# Shaping a minibinder against an aminotransferase-fold enzyme

The target is a pyridoxal phosphate-dependent enzyme of the aminotransferase class I/II fold, from Alphaproteobacteria; the sequence here may be just one domain.

Target: PLIRAFEKIRNHFGMNRTAQVAALAALEDQQYLAQVVDQVRASRATIAGVAKDHGLTALPSATNFVTVDMGGTGDLARAMVAALARRGVFVRMPFVAPQDRCIRVSCGTDADMAVLAEHFGAALEDARGTAQG

Starting binder, 79 residues: SSEIEQEQRRQLRRVQRARGIIRRAAKTPEQRAVRRRIERYMNLVAEALDDGDSPDEIEDLLDELDSAIVLLAWLVVDS

A model of the two together, with the target as the first chain:
């Protein structure tokens, strides 16, 4: 229980920074750097596509995460964070308005993106049910 | 809590240890401007941690730092 509680706290505030770590390691290796950059671009496209497929809007963007407007209140965004977390997908809400109605989805590996794509719809359905509740 | 602060300080230290790599990678004027942005956000994160700002506010600053690092990588690949 303590290890699980620590992991939950770390995941929320120590969010997956895979793209940053990889970019730092790769800055001295041009071929590897190009691979990292390509993965970030593909990851961004996947996140935006998943949001679009569910009628949501990805905001004009940051390089290593995609901000998705949940189309509702901060209650909906909080419910979505919780619903995704139950499914092993960890995202963050921005601290300040007006983006506190949004979630930030970090770029990640193909495996991370596959898990996101698999669970996004069910999490959204749960979040909308909780927020209407 | 001190565990969240420790993790945020660890992430800042990772970037600080890479300062030499970042400086060497930034060769064009545009790349150097992004490097200066990286250094600016490193300072803002450090100040926010020392000032005891909220963990969520510090995470927003870390997001900006991370984005600048990835932007530098994009510019280097595209140059």

The site includes a helical face with target L24, L27, L33 and V37, an arginine cluster of R17, R92 and R104, and loops carrying F13, T63, N64 and F95. The binder meets it with helices 1 and 3. Every structure and effect here comes from computer prediction, without experimental confirmation. Each mutant is made from, and compared with, the best design so far, called the template.

## R24->K + D63->S

Q: Is R24->K + D63->S worth making in the binder?

A: Probably not; binding is predicted to fall sharply. In the template, R24 on helix 1 pairs with target E28, and D63 on helix 3 forms salt bridges with target R17, R92 and R104. The mutant has no reliable pose. Lysine keeps its charge while serine leaves those arginines uncompensated, so D63->S is the likelier culprit, though neither replacement is tested alone.

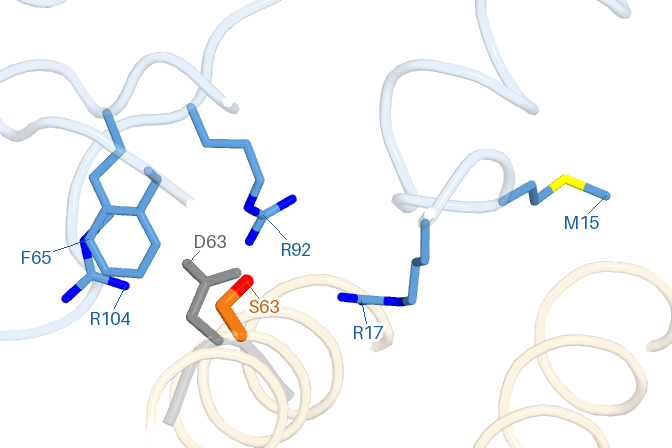
Binder D63->S near target R17, R92 and R104, with the old side chain gray, the new one orange and target residues blue. In every panel, a dashed line is a polar contact in that particular model; some don't hold up in repeat predictions, and the text doesn't count them.

## Q11->K + E59->D

Q: Is binding gained or reduced with Q11->K + E59->D?

A: Reduced, in the prediction. Both binder residues engage target R17, Q11 from helix 1 by a hydrogen bond and E59 from helix 3 by a salt bridge. The mutant cannot be placed with confidence. Lysine may repel the arginine, and the shorter aspartate may struggle to reach it.

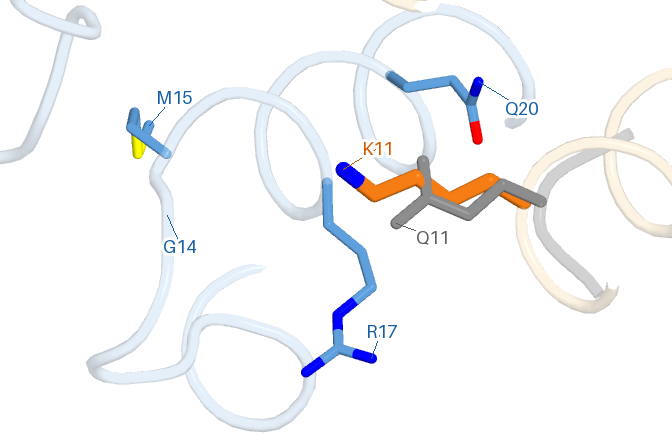
Binder Q11->K beside target M15, R17 and Q20.

## E57->D + V76->A

Q: Claim: E57->D + V76->A improves predicted binding over the template. Agree or disagree?

A: Disagree; it is predicted to bind worse. Toward opposite ends of helix 3, E57 rests on target F95 and V76 on target L33. Both replacements remove carbon, plausibly thinning these contacts, but no dependable pose emerges to show it.

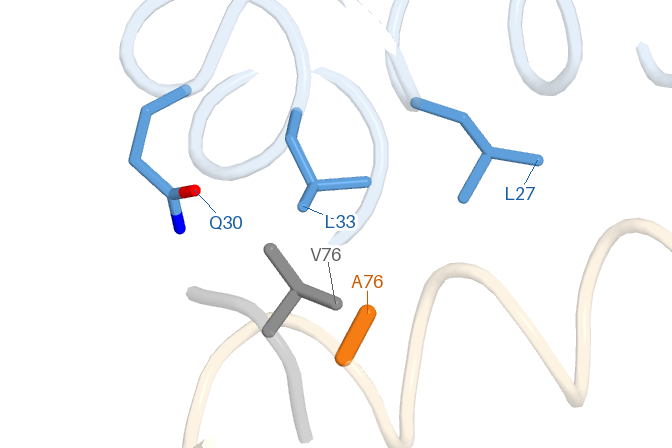
Binder V76->A with target L27, Q30 and L33.

## R24->Y + V70->M

Q: Would R24->Y + V70->M be worthwhile?

A: Probably not; weaker binding is expected. Tyrosine cannot reproduce binder R24's salt bridge with target E28. Methionine is longer and more flexible than binder V70, which nestles against target A19, T63 and N64. Either could matter, and the mutant's placement is uncertain.

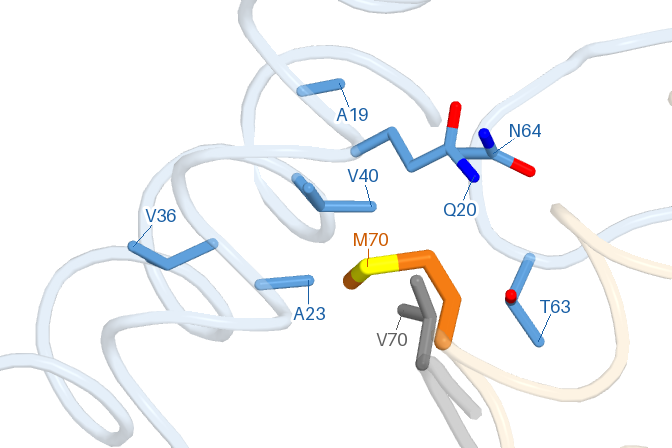
Binder V70->M among target A19, T63 and N64.

## E57->V + V76->S

Q: Does E57->V + V76->S raise or lower binding?

A: The prediction lowers it. Valine has less reach toward target F95 than binder E57, and serine offers target L33 a polar group in place of binder V76's greasy surface. Without a trustworthy pose, and with these positions again changed together, their shares remain unknown.

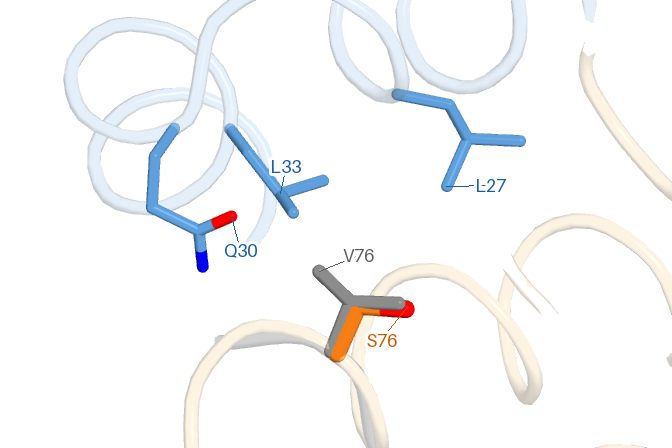
Binder V76->S near target L27, Q30 and L33.

## A25->G

Q: Claim: the A25->G mutant is a better binder in the model. Agree?

A: Disagree; modelled binding is weaker. Binder A25, on helix 1, touches target L27 with its methyl group. Glycine removes that group and tends to loosen helices. Either effect might explain why the mutant finds no convincing pose.

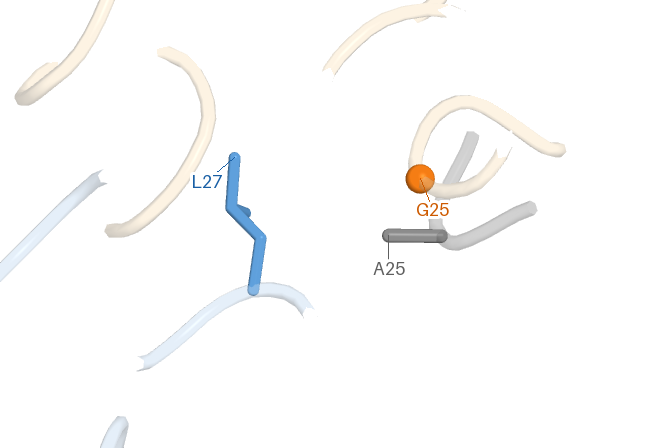
Binder A25->G opposite target L27.

## V70->I

Q: What about V70->I: is it worth it?

A: Not for binding; essentially no change is expected. Isoleucine keeps valine's contacts with target A19, T63 and N64. Nearby, binder S67 trades its hydrogen bonds to target T63 and N64 for simple contact with T63, and binder W74 loses touch with T63. The extra carbon seems tolerated without benefit, so valine stays.

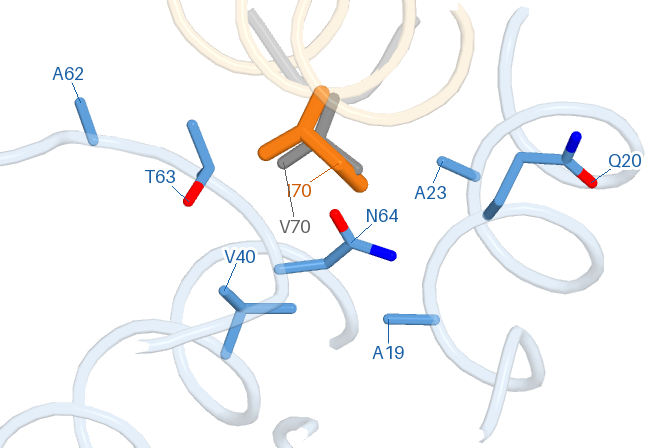
Binder V70->I against target A19, T63 and N64.

## D56->L + S67->L

Q: Is binding gained or reduced with D56->L + S67->L?

A: Greatly reduced, by prediction. On helix 3, D56 lies against target F95, while S67 hydrogen-bonds to target N64 and the backbone of T63. Leucine's side chain cannot make such bonds and may crowd that loop. The mutant has no credible pose, and losing the aspartate may also contribute.

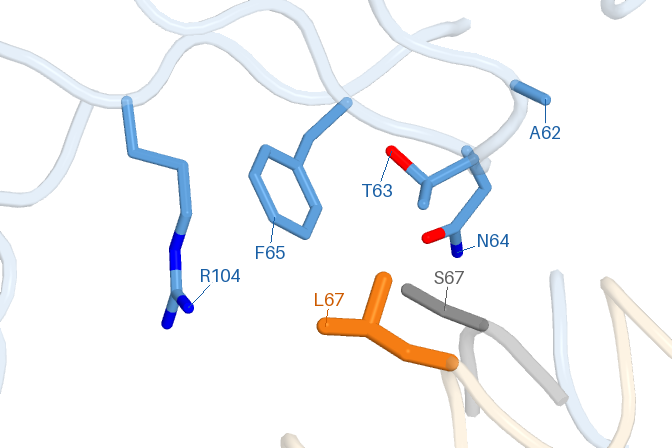
Binder S67->L beside target A62, T63 and N64.

## D66->L

Q: Claim: D66->L beats the template in predicted binding. Agree or disagree?

A: Disagree; it is predicted to bind far worse. Binder D66, midway along helix 3, forms a salt bridge with target R17 and a hydrogen bond with target Q20. Leucine is similarly shaped but can form neither, and no confident placement remains. This single replacement suggests that the carboxylate itself matters.

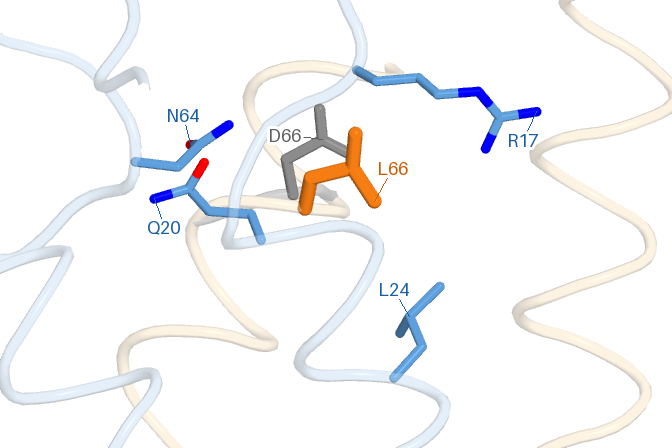
Binder D66->L facing target R17, Q20 and N64.

## Q8->I

Q: Is Q8->I worth a try?

A: Probably not; binding is predicted to fall. Binder Q8, on helix 1, only grazes target F13. Isoleucine might seem a natural partner for an aromatic ring, yet the mutant's pose is unreliable. So faint an original contact does not explain the loss.

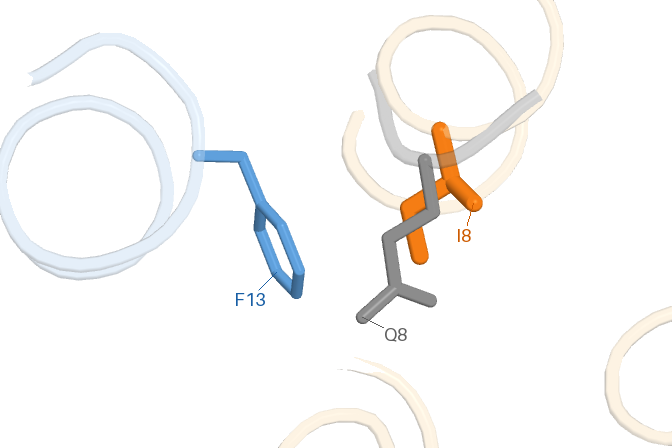
Binder Q8->I near target F13.

## I69->M + A73->V

Q: Which way does binding move with I69->M + A73->V?

A: Down, according to the model. On helix 3, I69 fits against target Q20 and L24, and A73 against target L33. Both replacements stay hydrophobic but alter shape, and valine suits helices less than alanine does. A disturbed fit is plausible, though the model settles on no clear arrangement.

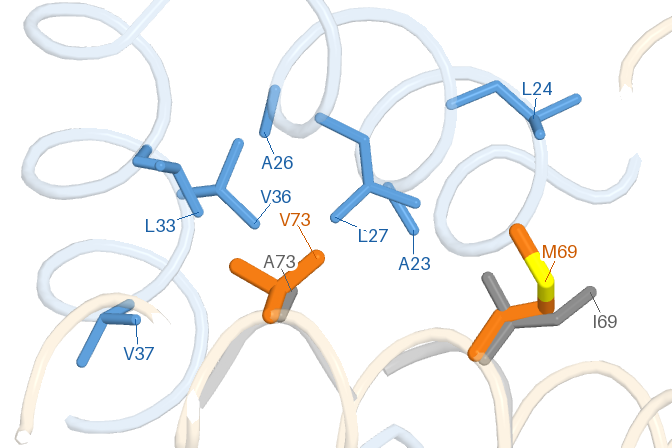
Binder I69->M + A73->V along target L24, L27 and L33.

## D56->Y + V76->Y

Q: Claim: D56->Y + V76->Y gives tighter computed binding. Agree?

A: Disagree; computed binding is much weaker. Large rings replace binder D56, next to target F95, and binder V76, next to target L33. They may be too bulky, but there is no secure pose to inspect. Both mutants lacking D56 do very poorly, though each carries a second replacement.

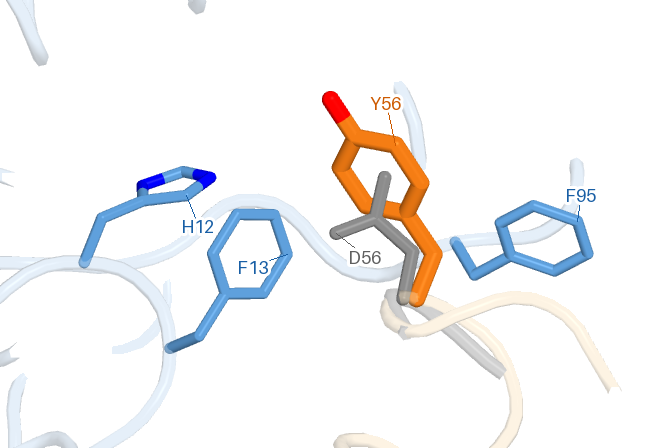
Binder D56->Y, laid onto the earlier design's pose, with target H12, F13 and F95.

## I21->R

Q: Is I21->R worth making?

A: Probably, yes. A gain in binding is predicted. On helix 1, isoleucine leans against target L27 and E28. Arginine keeps both contacts and adds a hydrogen bond to the backbone of target L24. Its long stem apparently substitutes for isoleucine while its tip reaches a polar partner. This mutant becomes the template.

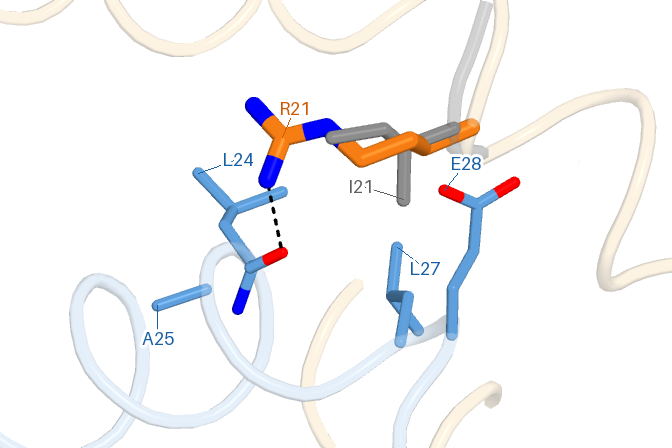
Binder I21->R with target L24, A25, L27 and E28.

## A18->F + W74->I

Q: Is binding gained or reduced with A18->F + W74->I?

A: Gained, in the prediction. On helix 1, F18 keeps alanine's contact with target L24 and extends to target A25. On helix 3, W74 spans target V37, V40, R41, R44 and A62, whereas I74 touches only V37. Binder R14 leaves target L24, and binder R21 moves its hydrogen bond to the backbone of target A25.

The phenylalanine may cover the helical face better, or the smaller isoleucine may let the binder settle. Neither is tested alone, and both enter the template.

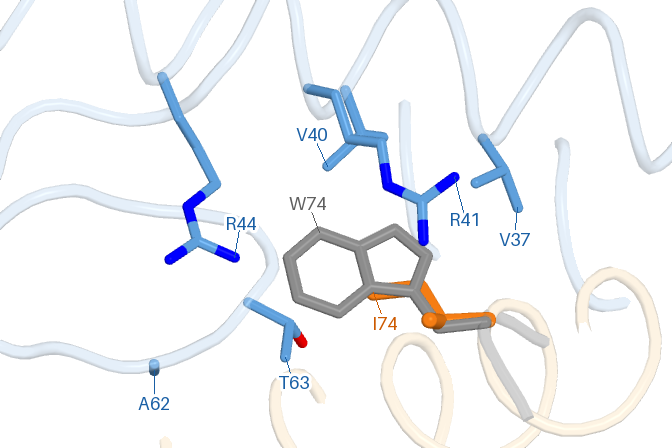
Binder W74->I near target V37, V40, R41, R44 and A62.

## I69->F

Q: Claim: I69->F is expected to outbind the template. Agree or disagree?

A: Disagree; far weaker binding is expected. Phenylalanine retains the contact with target L24 but loses isoleucine's contact with target Q20. Farther along helix 3, binder E59 loses contact with target R92. The ring may fit poorly enough to shift the helix, consistent with the earlier setback involving methionine here.

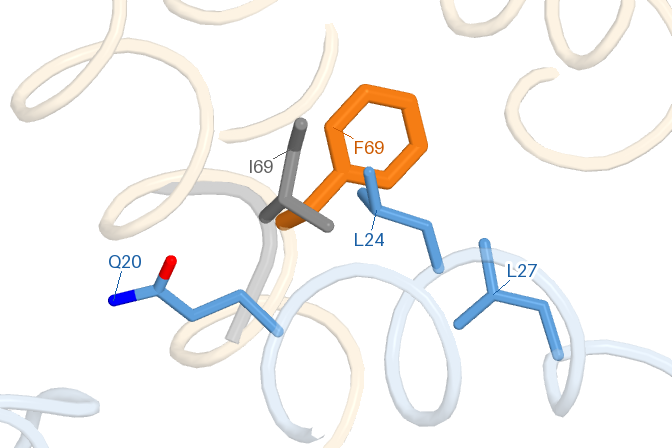
Binder I69->F against target Q20, L24 and L27.

## R21->Y

Q: Would R21->Y pay off?

A: Probably not; a large drop in binding is predicted. Tyrosine still touches target E28, and hydrogen-bonds to it, but arginine's bond to the backbone of target A25 disappears. The positive charge near E28 goes too. Arginine's advantage over both isoleucine and tyrosine may lie in that charge and its reach to the backbone.

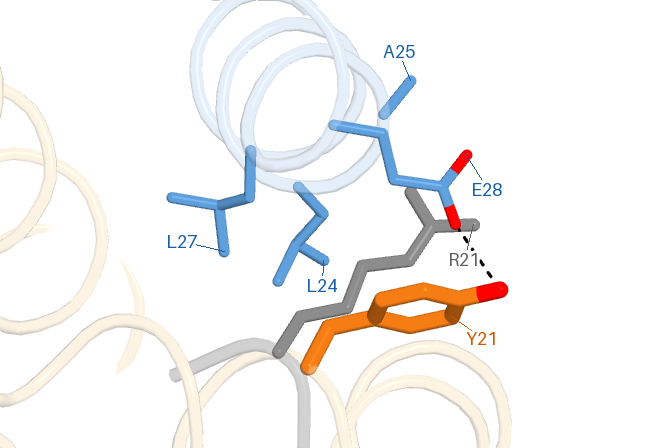
Binder R21->Y beside target A25, L27 and E28.

## E7->D + L71->S

Q: Does E7->D + L71->S strengthen or weaken binding?

A: It is predicted to strengthen it. On helix 1, E7 just brushes target F13 and G14, and D7 makes no lasting contact. On helix 3, L71 has no consistent target partner, but S71 hydrogen-bonds to the backbone of target A62. That bond is a plausible source of the gain, although serine is never tested alone. Both replacements are kept.

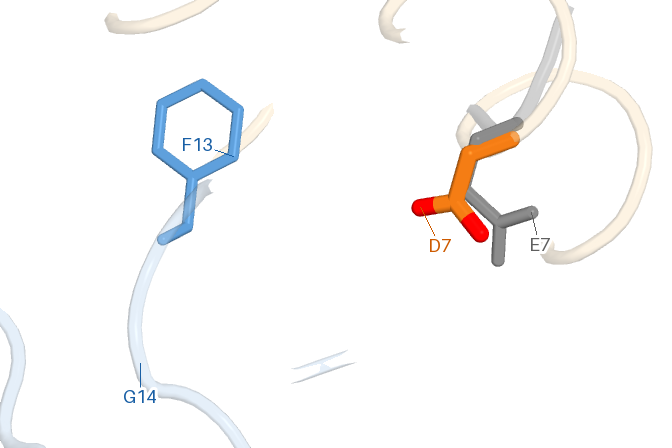
Binder E7->D near target F13 and G14.

## The resulting design

The best design overall carries E7->D + A18->F + I21->R + W74->I + L71->S. Its interface is confidently modelled, and it is predicted to bind far better than the starting design.

Final binder: SSEIEQDQRRQLRRVQRFRGRIRRAAKTPEQRAVRRRIERYMNLVAEALDDGDSPDEIEDLLDELDSAIVSLAILVVDS

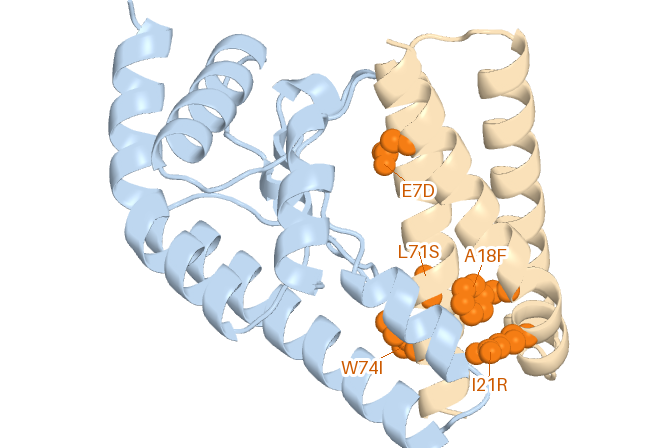
The final complex, with the target pale blue, the binder pale orange and side chains that differ from the start as orange spheres.

## What this target wants

The predictions favor acidic side chains on helix 3 facing target R17, R92 and R104. Binder E59, D60, D63 and D66 supply them, with the most direct evidence for D66. Binder Q11 also bonds to target R17, while binder R24 and D78 pair with target E28 and R41.

Along the target's helical face, they favor hydrophobic side chains of the proper shape: binder A25 against target L27, binder I69 against target L24, and binder A73, V76 and V77 around target L33. Binder position 70 accepts valine or isoleucine. Binder F18 and I74 are supported as a pair.

They also favor polar groups that reach the target's backbone: arginine at binder position 21 and, less certainly, serine at 71, introduced alongside D7.

The predictions argue against leucine at binder position 66, phenylalanine at 69, tyrosine at 21, glycine at 25 and isoleucine at 8. Paired replacements also suggest caution about removing binder D56 or D63, enlarging S67, or resizing V76.